# Fitting a minibinder to a LysR family regulator

The surface that this binder covers runs along an exposed β-strand of the target, takes in the loops at both ends, and extends onto neighbouring helices. The target is a LysR family transcriptional regulator from Enterobacteriaceae, and the binder has 85 residues. All structures and changes in binding here come from a computational model, and none is measured.

Target sequence: MNTSISLKHLEFFIKIVDCGGLSEAAAQLNVSPSAVSKSLAAMEDTLGTTLIKRTTRSITLTDAGQYLFNRATKLLNEFDETLNTTSGYYHSPQGELRITCSIAFGYSPVS

Starting binder: HSHYVENYDFLLDPIENFGLEVKGVKEEGGIFIIYIEKELPNLKVYVEVHMSKEDYEKLKNPRMRRLFYRLVLRIIRAEVRALRQ

Computed backbone of the complex, before any changes:
């Protein structure tokens, strides 16, 4: 088992992809760009493969990076669902729950 | 007047939707309503999400779509937690 890659490494990687860049990811994570870059480099070194290719102005995923992005996204969601279900296991509601809500992304630039 | 939107296939990718099943989309007076179901242990969750046309169109962008799914999941978690108390 590869134990040197943590959930935090996966979270940083997903954020890079979601933001489309390391600097933007660092800003949203409230860490330095250096911390994000080091996290990505450590993952690629540990896995022995490149996950993200840099172009002149952007990043793109390698095939391995796309595979990891899809799998890591599902894994982190299942991790959170497991913890949430466990947290209220004996007091979980039963039957049906109906929710009405509004979602707005606002007028600020969307990244 | 309202009508059901016929083509929302971009919302149906099971890899991206985190088990949120979009069952329909309706437009009413410039407001889009997305009908979503989620299965939890012993609980069926039904969600109606209201948004502007502008924001609905942003969901064609995969990054905005992932944000949308995460927000819906966060809302579901909050409401389930509220019922436990």

At the start, the binder's third strand pairs with the backbone of target G95 to I103, while its helices gather around target I103 and F105. Each step makes one swap in the binder and is compared with the parent, the best design so far.

## Step 1: R84G

What happens when this arginine in the binder's tail becomes glycine?

Result: The modelled interface is essentially unchanged, and the parent stays. The arginine hydrogen-bonds to the backbone of target N84 and rests against G88, H91 and P93. Glycine only grazes P93, so those contacts appear dispensable.

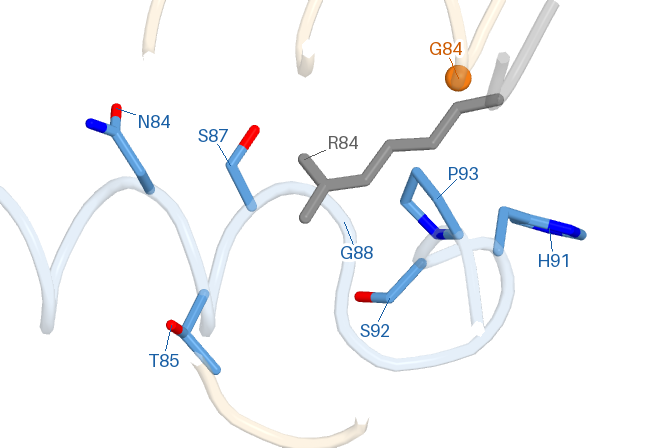
R84G near target N84, G88, H91 and P93, with the old side chain in gray, the new one in orange and target residues in blue. These views use one predicted model apiece and draw its polar contacts as dashes; the text goes by what most predictions agree on, which may be fewer bonds.

## Step 2: Y46F

What does removing a hydroxyl from the binder's third strand do?

Result: By the score, the two designs are level, so tyrosine stays. Both rings lie against target E96 and R98, with the same backbone hydrogen bonds to L97 and I99. The hydroxyl seems to add little.

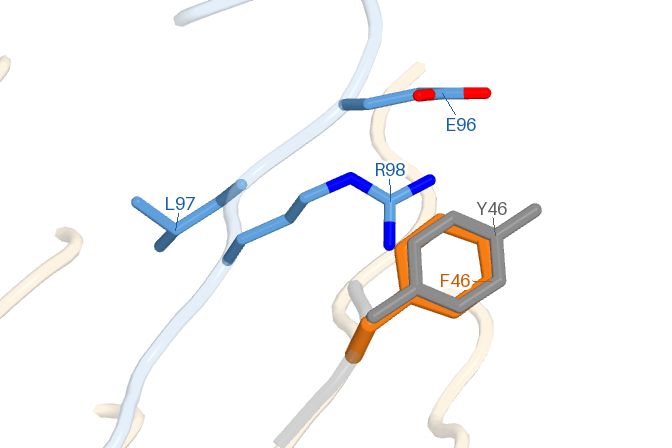
Y46F beside target E96, L97 and R98.

## Step 3: R63H

How does histidine compare with arginine in the binder's second helix?

Result: The modelled interaction is about as strong, and the swap is not kept. Arginine hydrogen-bonds to the backbone of target D18 and C19. Histidine retains the bond to D18 and leans on that residue, which may be enough.

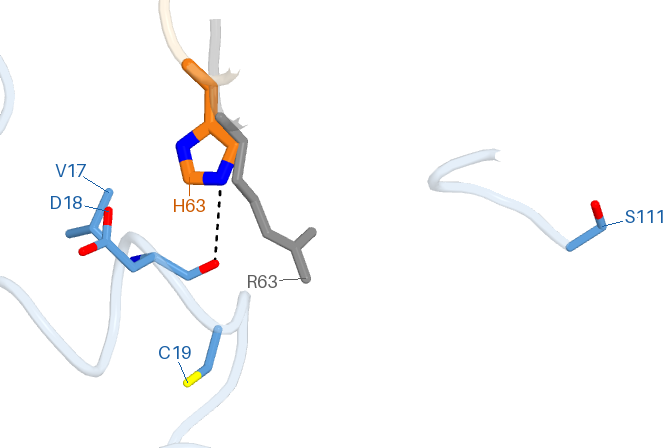
R63H beside target D18 and C19.

## Step 4: R84A

What follows from putting alanine in the binder's tail?

Result: By the model, binding is about equally likely, and the parent stands. Alanine gives up the hydrogen bond to target N84 and merely brushes H91 and P93. As with glycine, a small residue is tolerated.

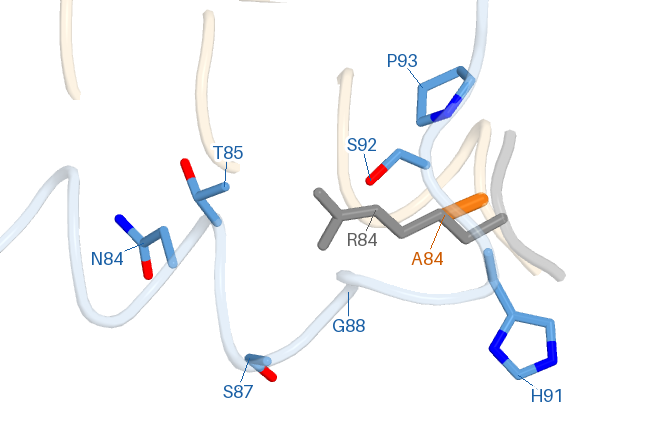
R84A near target N84, H91 and P93.

## Step 5: L71V

How does a shorter hydrophobic side chain fare in the second helix?

Result: The modelled interface holds steady, so leucine remains. Either residue sits against target I103, suggesting that this nonpolar contact allows some variation in size.

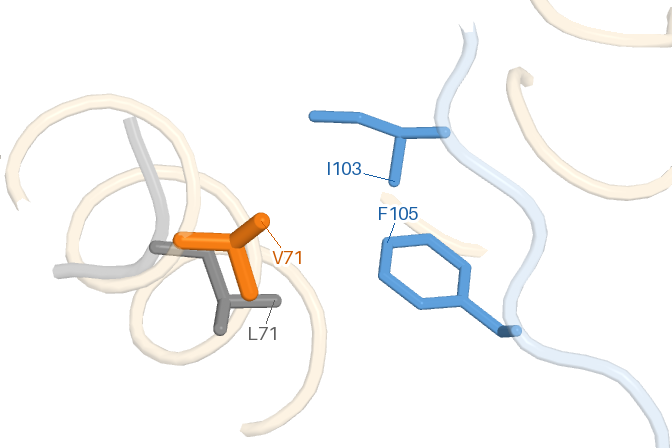
L71V beside target I103 and F105.

## Step 6: E79Y

What happens when a glutamate late in the second helix becomes tyrosine?

Result: The modelled interaction gets stronger, and E79Y joins the parent. Both side chains touch target I99, so the partner is the same but the chemistry differs. An aromatic ring probably suits isoleucine's nonpolar surface better than a charged carboxylate, which is costly to shield from water.

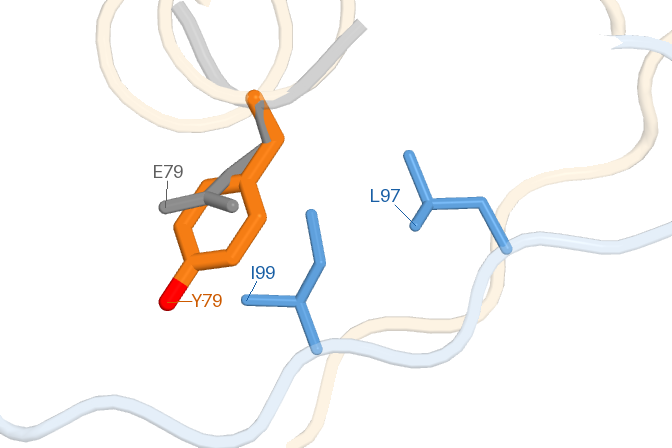
E79Y beside target L97 and I99.

## Step 7: R84L

How does leucine do in place of the tail's arginine?

Result: This design is inferior by the score and is dropped. Contacts with target N84 and G88 give way to packing against H91, S92 and P93. Glycine and alanine shed the arginine's hydrogen bond without penalty in the earlier parent, so the likelier problem is branched, greasy bulk against this largely polar loop.

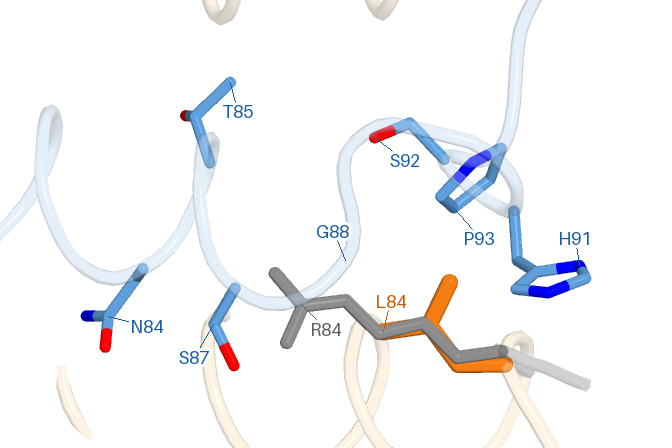
R84L near target N84, G88, H91, S92 and P93.

## Step 8: F18M

What does a flexible methionine do in place of this binder loop's phenylalanine?

Result: Predicted binding hardly moves, and phenylalanine stays. The ring lies on target T73 and N77. Methionine leaves T73 but keeps against N77 and adds a backbone hydrogen bond to it, apparently an even trade.

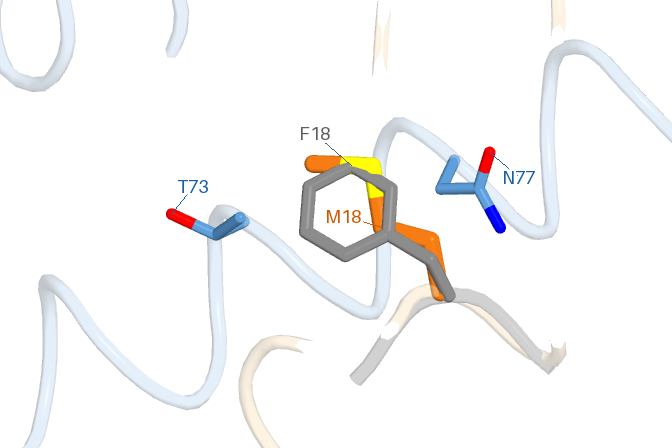
F18M beside target T73 and N77.

## Step 9: R70Y

What comes of exchanging this second-helix arginine for tyrosine?

Result: The modelled interface improves greatly, and R70Y is carried forward. A salt bridge to target D18 disappears, and tyrosine only skims I14, D18, T73 and N77, which hardly explains the gain.

Elsewhere, binder N17 gains a backbone hydrogen bond to target N77, binder L40 meets target E81, and binder R66 hydrogen-bonds to target T73. Binder F18 and M51 lose touch with target N77 and I103, respectively. The benefit may come from the binder settling differently against the target helix.

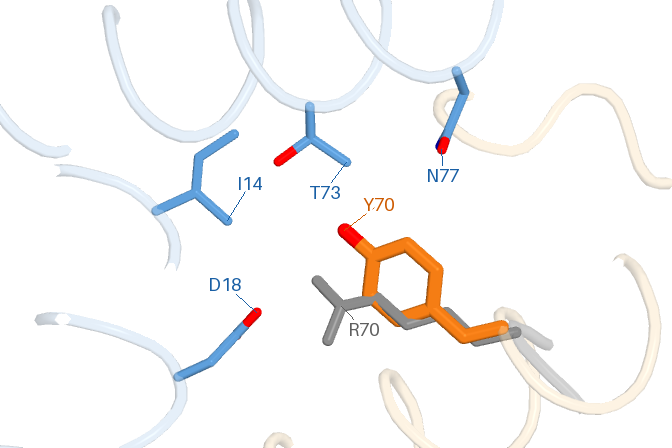
R70Y near target I14, D18, T73 and N77.

## Step 10: Y46I

How does isoleucine compare with tyrosine on the pairing strand?

Result: By the model, this design is far less likely to bind, so it is set aside. The position keeps its backbone bonds and still touches target E96 and R98. However, binder L43 loses target L97, and binder N17 loses target K74 and N77. Since phenylalanine is tolerated, a flat ring may be what seats this strand well.

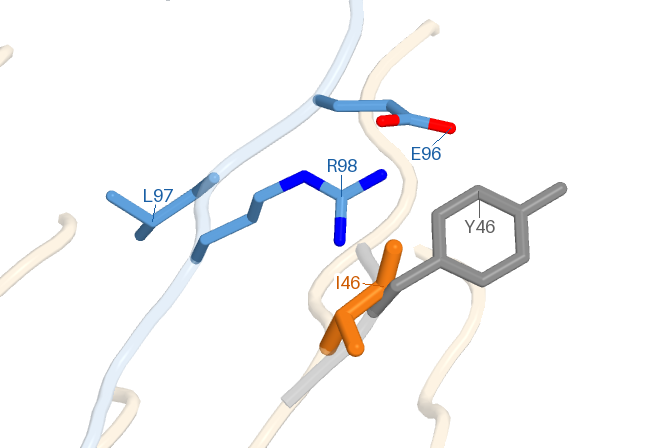
Y46I beside target E96, L97 and R98.

## Step 11: R66Q

What happens when glutamine replaces this second-helix arginine?

Result: The modelled interaction gets much weaker, and arginine stays. It forms a salt bridge with target D18, rests on F69 and hydrogen-bonds to T73. Shorter, neutral glutamine only grazes F69 and N70, and binder N17 and L40 also lose their hold on the target helix. Both charge and reach probably matter.

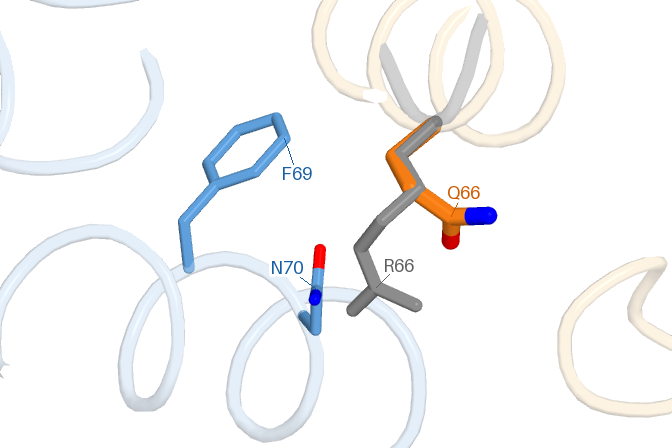
R66Q near target F69 and N70, with the old binder laid onto the new pose.

## Step 12: R77I

What does isoleucine do farther along the same helix?

Result: The modelled interface deteriorates sharply, and the parent is retained. Arginine touches target N84, whereas isoleucine touches D80, E81 and N84. More contact is no help here, perhaps because it puts a nonpolar group against two acids. Binder N17 and L40 again lose their target contacts.

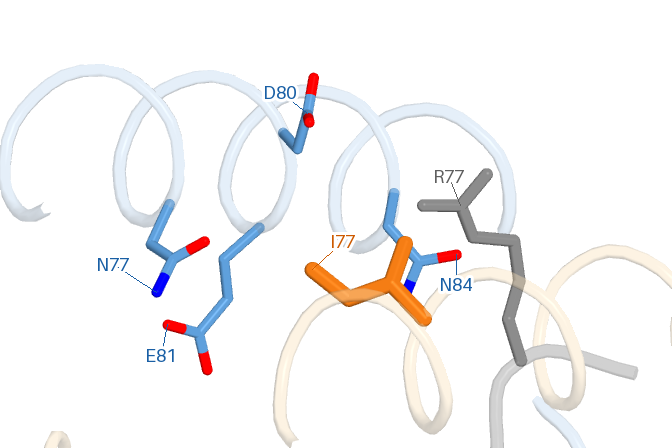
R77I beside target D80, E81 and N84.

## Step 13: L43P

How does proline fare at the start of the pairing strand?

Result: By the score, the variant is far inferior and goes no further. Leucine spans target P93 through L97, while proline reaches only P93. Binder N42 also loses its backbone bond to target G95, and binder P41 leaves target T85. Proline's constrained backbone probably distorts this end of the strand pairing.

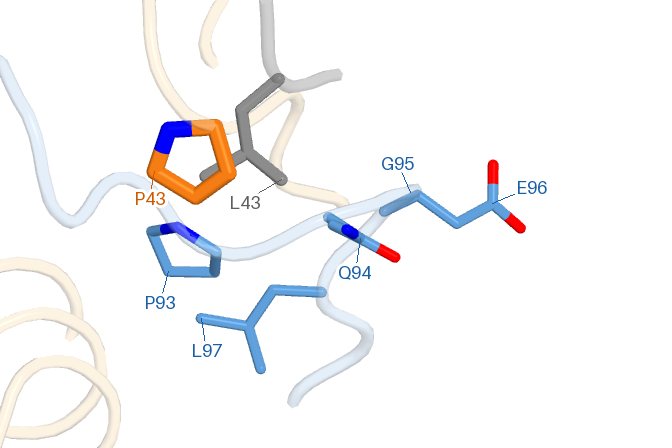
L43P beside target P93 through L97.

## Step 14: Y46R

What follows from placing arginine on the pairing strand?

Result: Binding becomes much less likely by the model, so tyrosine remains. Arginine gains a salt bridge with target E96 but brings its positive charge close to R98, and binder L43 loses target L97. Repulsion may contribute, though the missing ring is what this swap shares with Y46I.

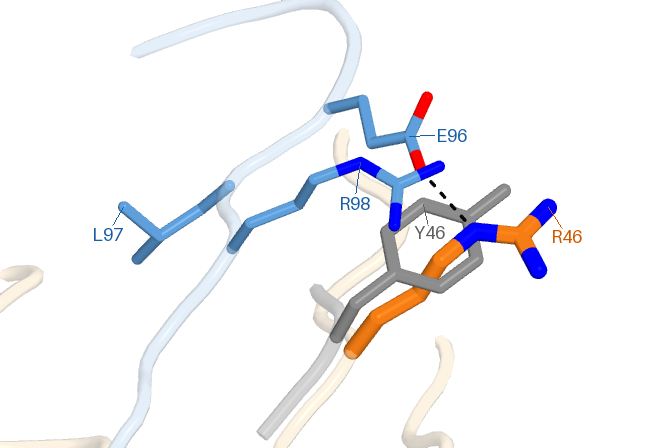
Y46R beside target E96, L97 and R98.

## Step 15: F18I

How does isoleucine do in place of the loop's phenylalanine?

Result: A large drop in modelled interaction strength leaves the parent in place. Phenylalanine rests on target T73, while isoleucine scarcely reaches T73 or N77, and binder N17 and L40 lose their contacts. Methionine is tolerated in an earlier parent, so reach or the absence of branching near the backbone may matter more than aromaticity.

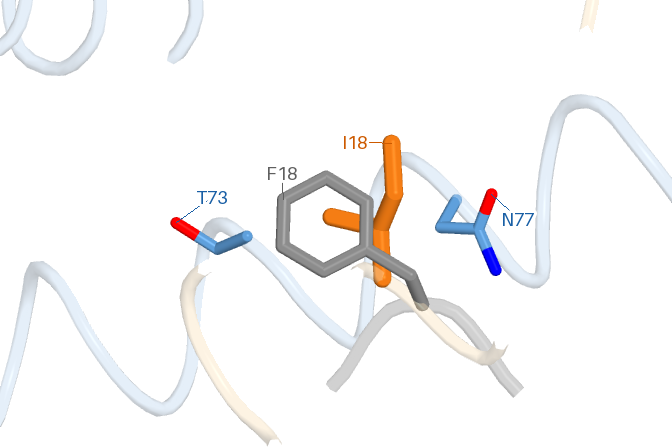
F18I near target T73 and N77.

## Step 16: R63A

What happens when this second-helix arginine is cut back to alanine?

Result: The modelled interface deteriorates badly, and the swap is discarded. In this parent, arginine only brushes target D18 and G20, so its own contacts explain little. Alanine instead meets target F69, and binder N17 and F18 lose their former partners, suggesting a shifted binder. Given the earlier tolerance of histidine, a larger polar residue may help position this end.

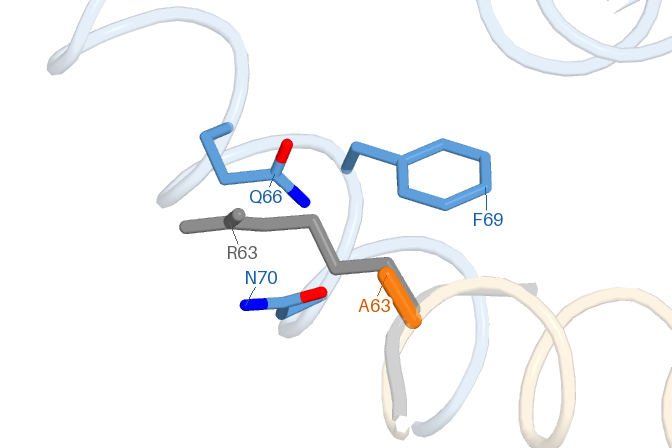
R63A near target Q66, F69 and N70, with the old binder laid onto the new pose.

## Step 17: P14E

What does glutamate do in place of this binder loop's proline?

Result: The design is more likely to bind, by the model, and P14E is kept. Proline has no consistent target contact, and glutamate only grazes target F69 and N70. These contacts do not account for the gain, although a freer loop backbone might.

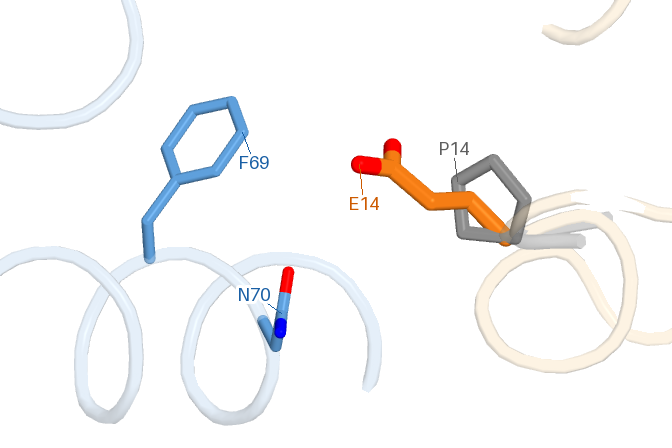
P14E near target F69 and N70.

## The resulting design

The best design carries E79Y, R70Y and P14E. It is far superior to the start by the score, and its interface is predicted with confidence.

Final binder: HSHYVENYDFLLDEIENFGLEVKGVKEEGGIFIIYIEKELPNLKVYVEVHMSKEDYEKLKNPRMRRLFYYLVLRIIRAYVRALRQ

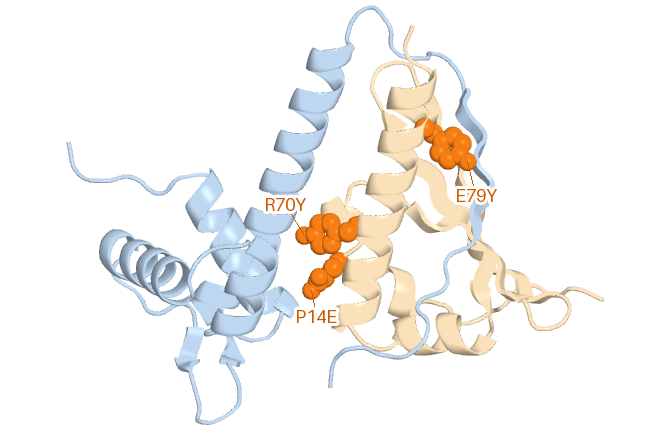
The whole final complex, with the target in pale blue, the binder in pale orange and the side chains that differ from the start as orange spheres.

## What this target wants from a binder

The predictions favor an unbroken strand pairing, with binder residues 42 to 50 running along target G95 to I103. On that strand, they favor leucine over proline at 43 and an aromatic ring over isoleucine or arginine at 46. Binder L59, M64, L67, F68, L71 and I75 give nonpolar cover to target I103 and F105, though only 71 is varied here. Tyrosine is preferred to glutamate at binder 79, against target I99.

Facing the target's helices, the model favors binder arginines at 66, for target D18 and T73, and at 77, near an acidic patch. It also prefers tyrosine at binder 70, glutamate at 14, a sizeable polar residue at 63, and a long or aromatic side chain at 18. Binder N17's contact with target K74 and N77 is lost in several weaker predictions, so it looks worth preserving.

The predictions argue against isoleucine at binder 18 or 77, glutamine at 66, alanine at 63 and leucine at 84, where small residues are tolerated. They also warn against judging a swap by one bond: R70Y loses a salt bridge and is favored, while Y46R gains one and is not.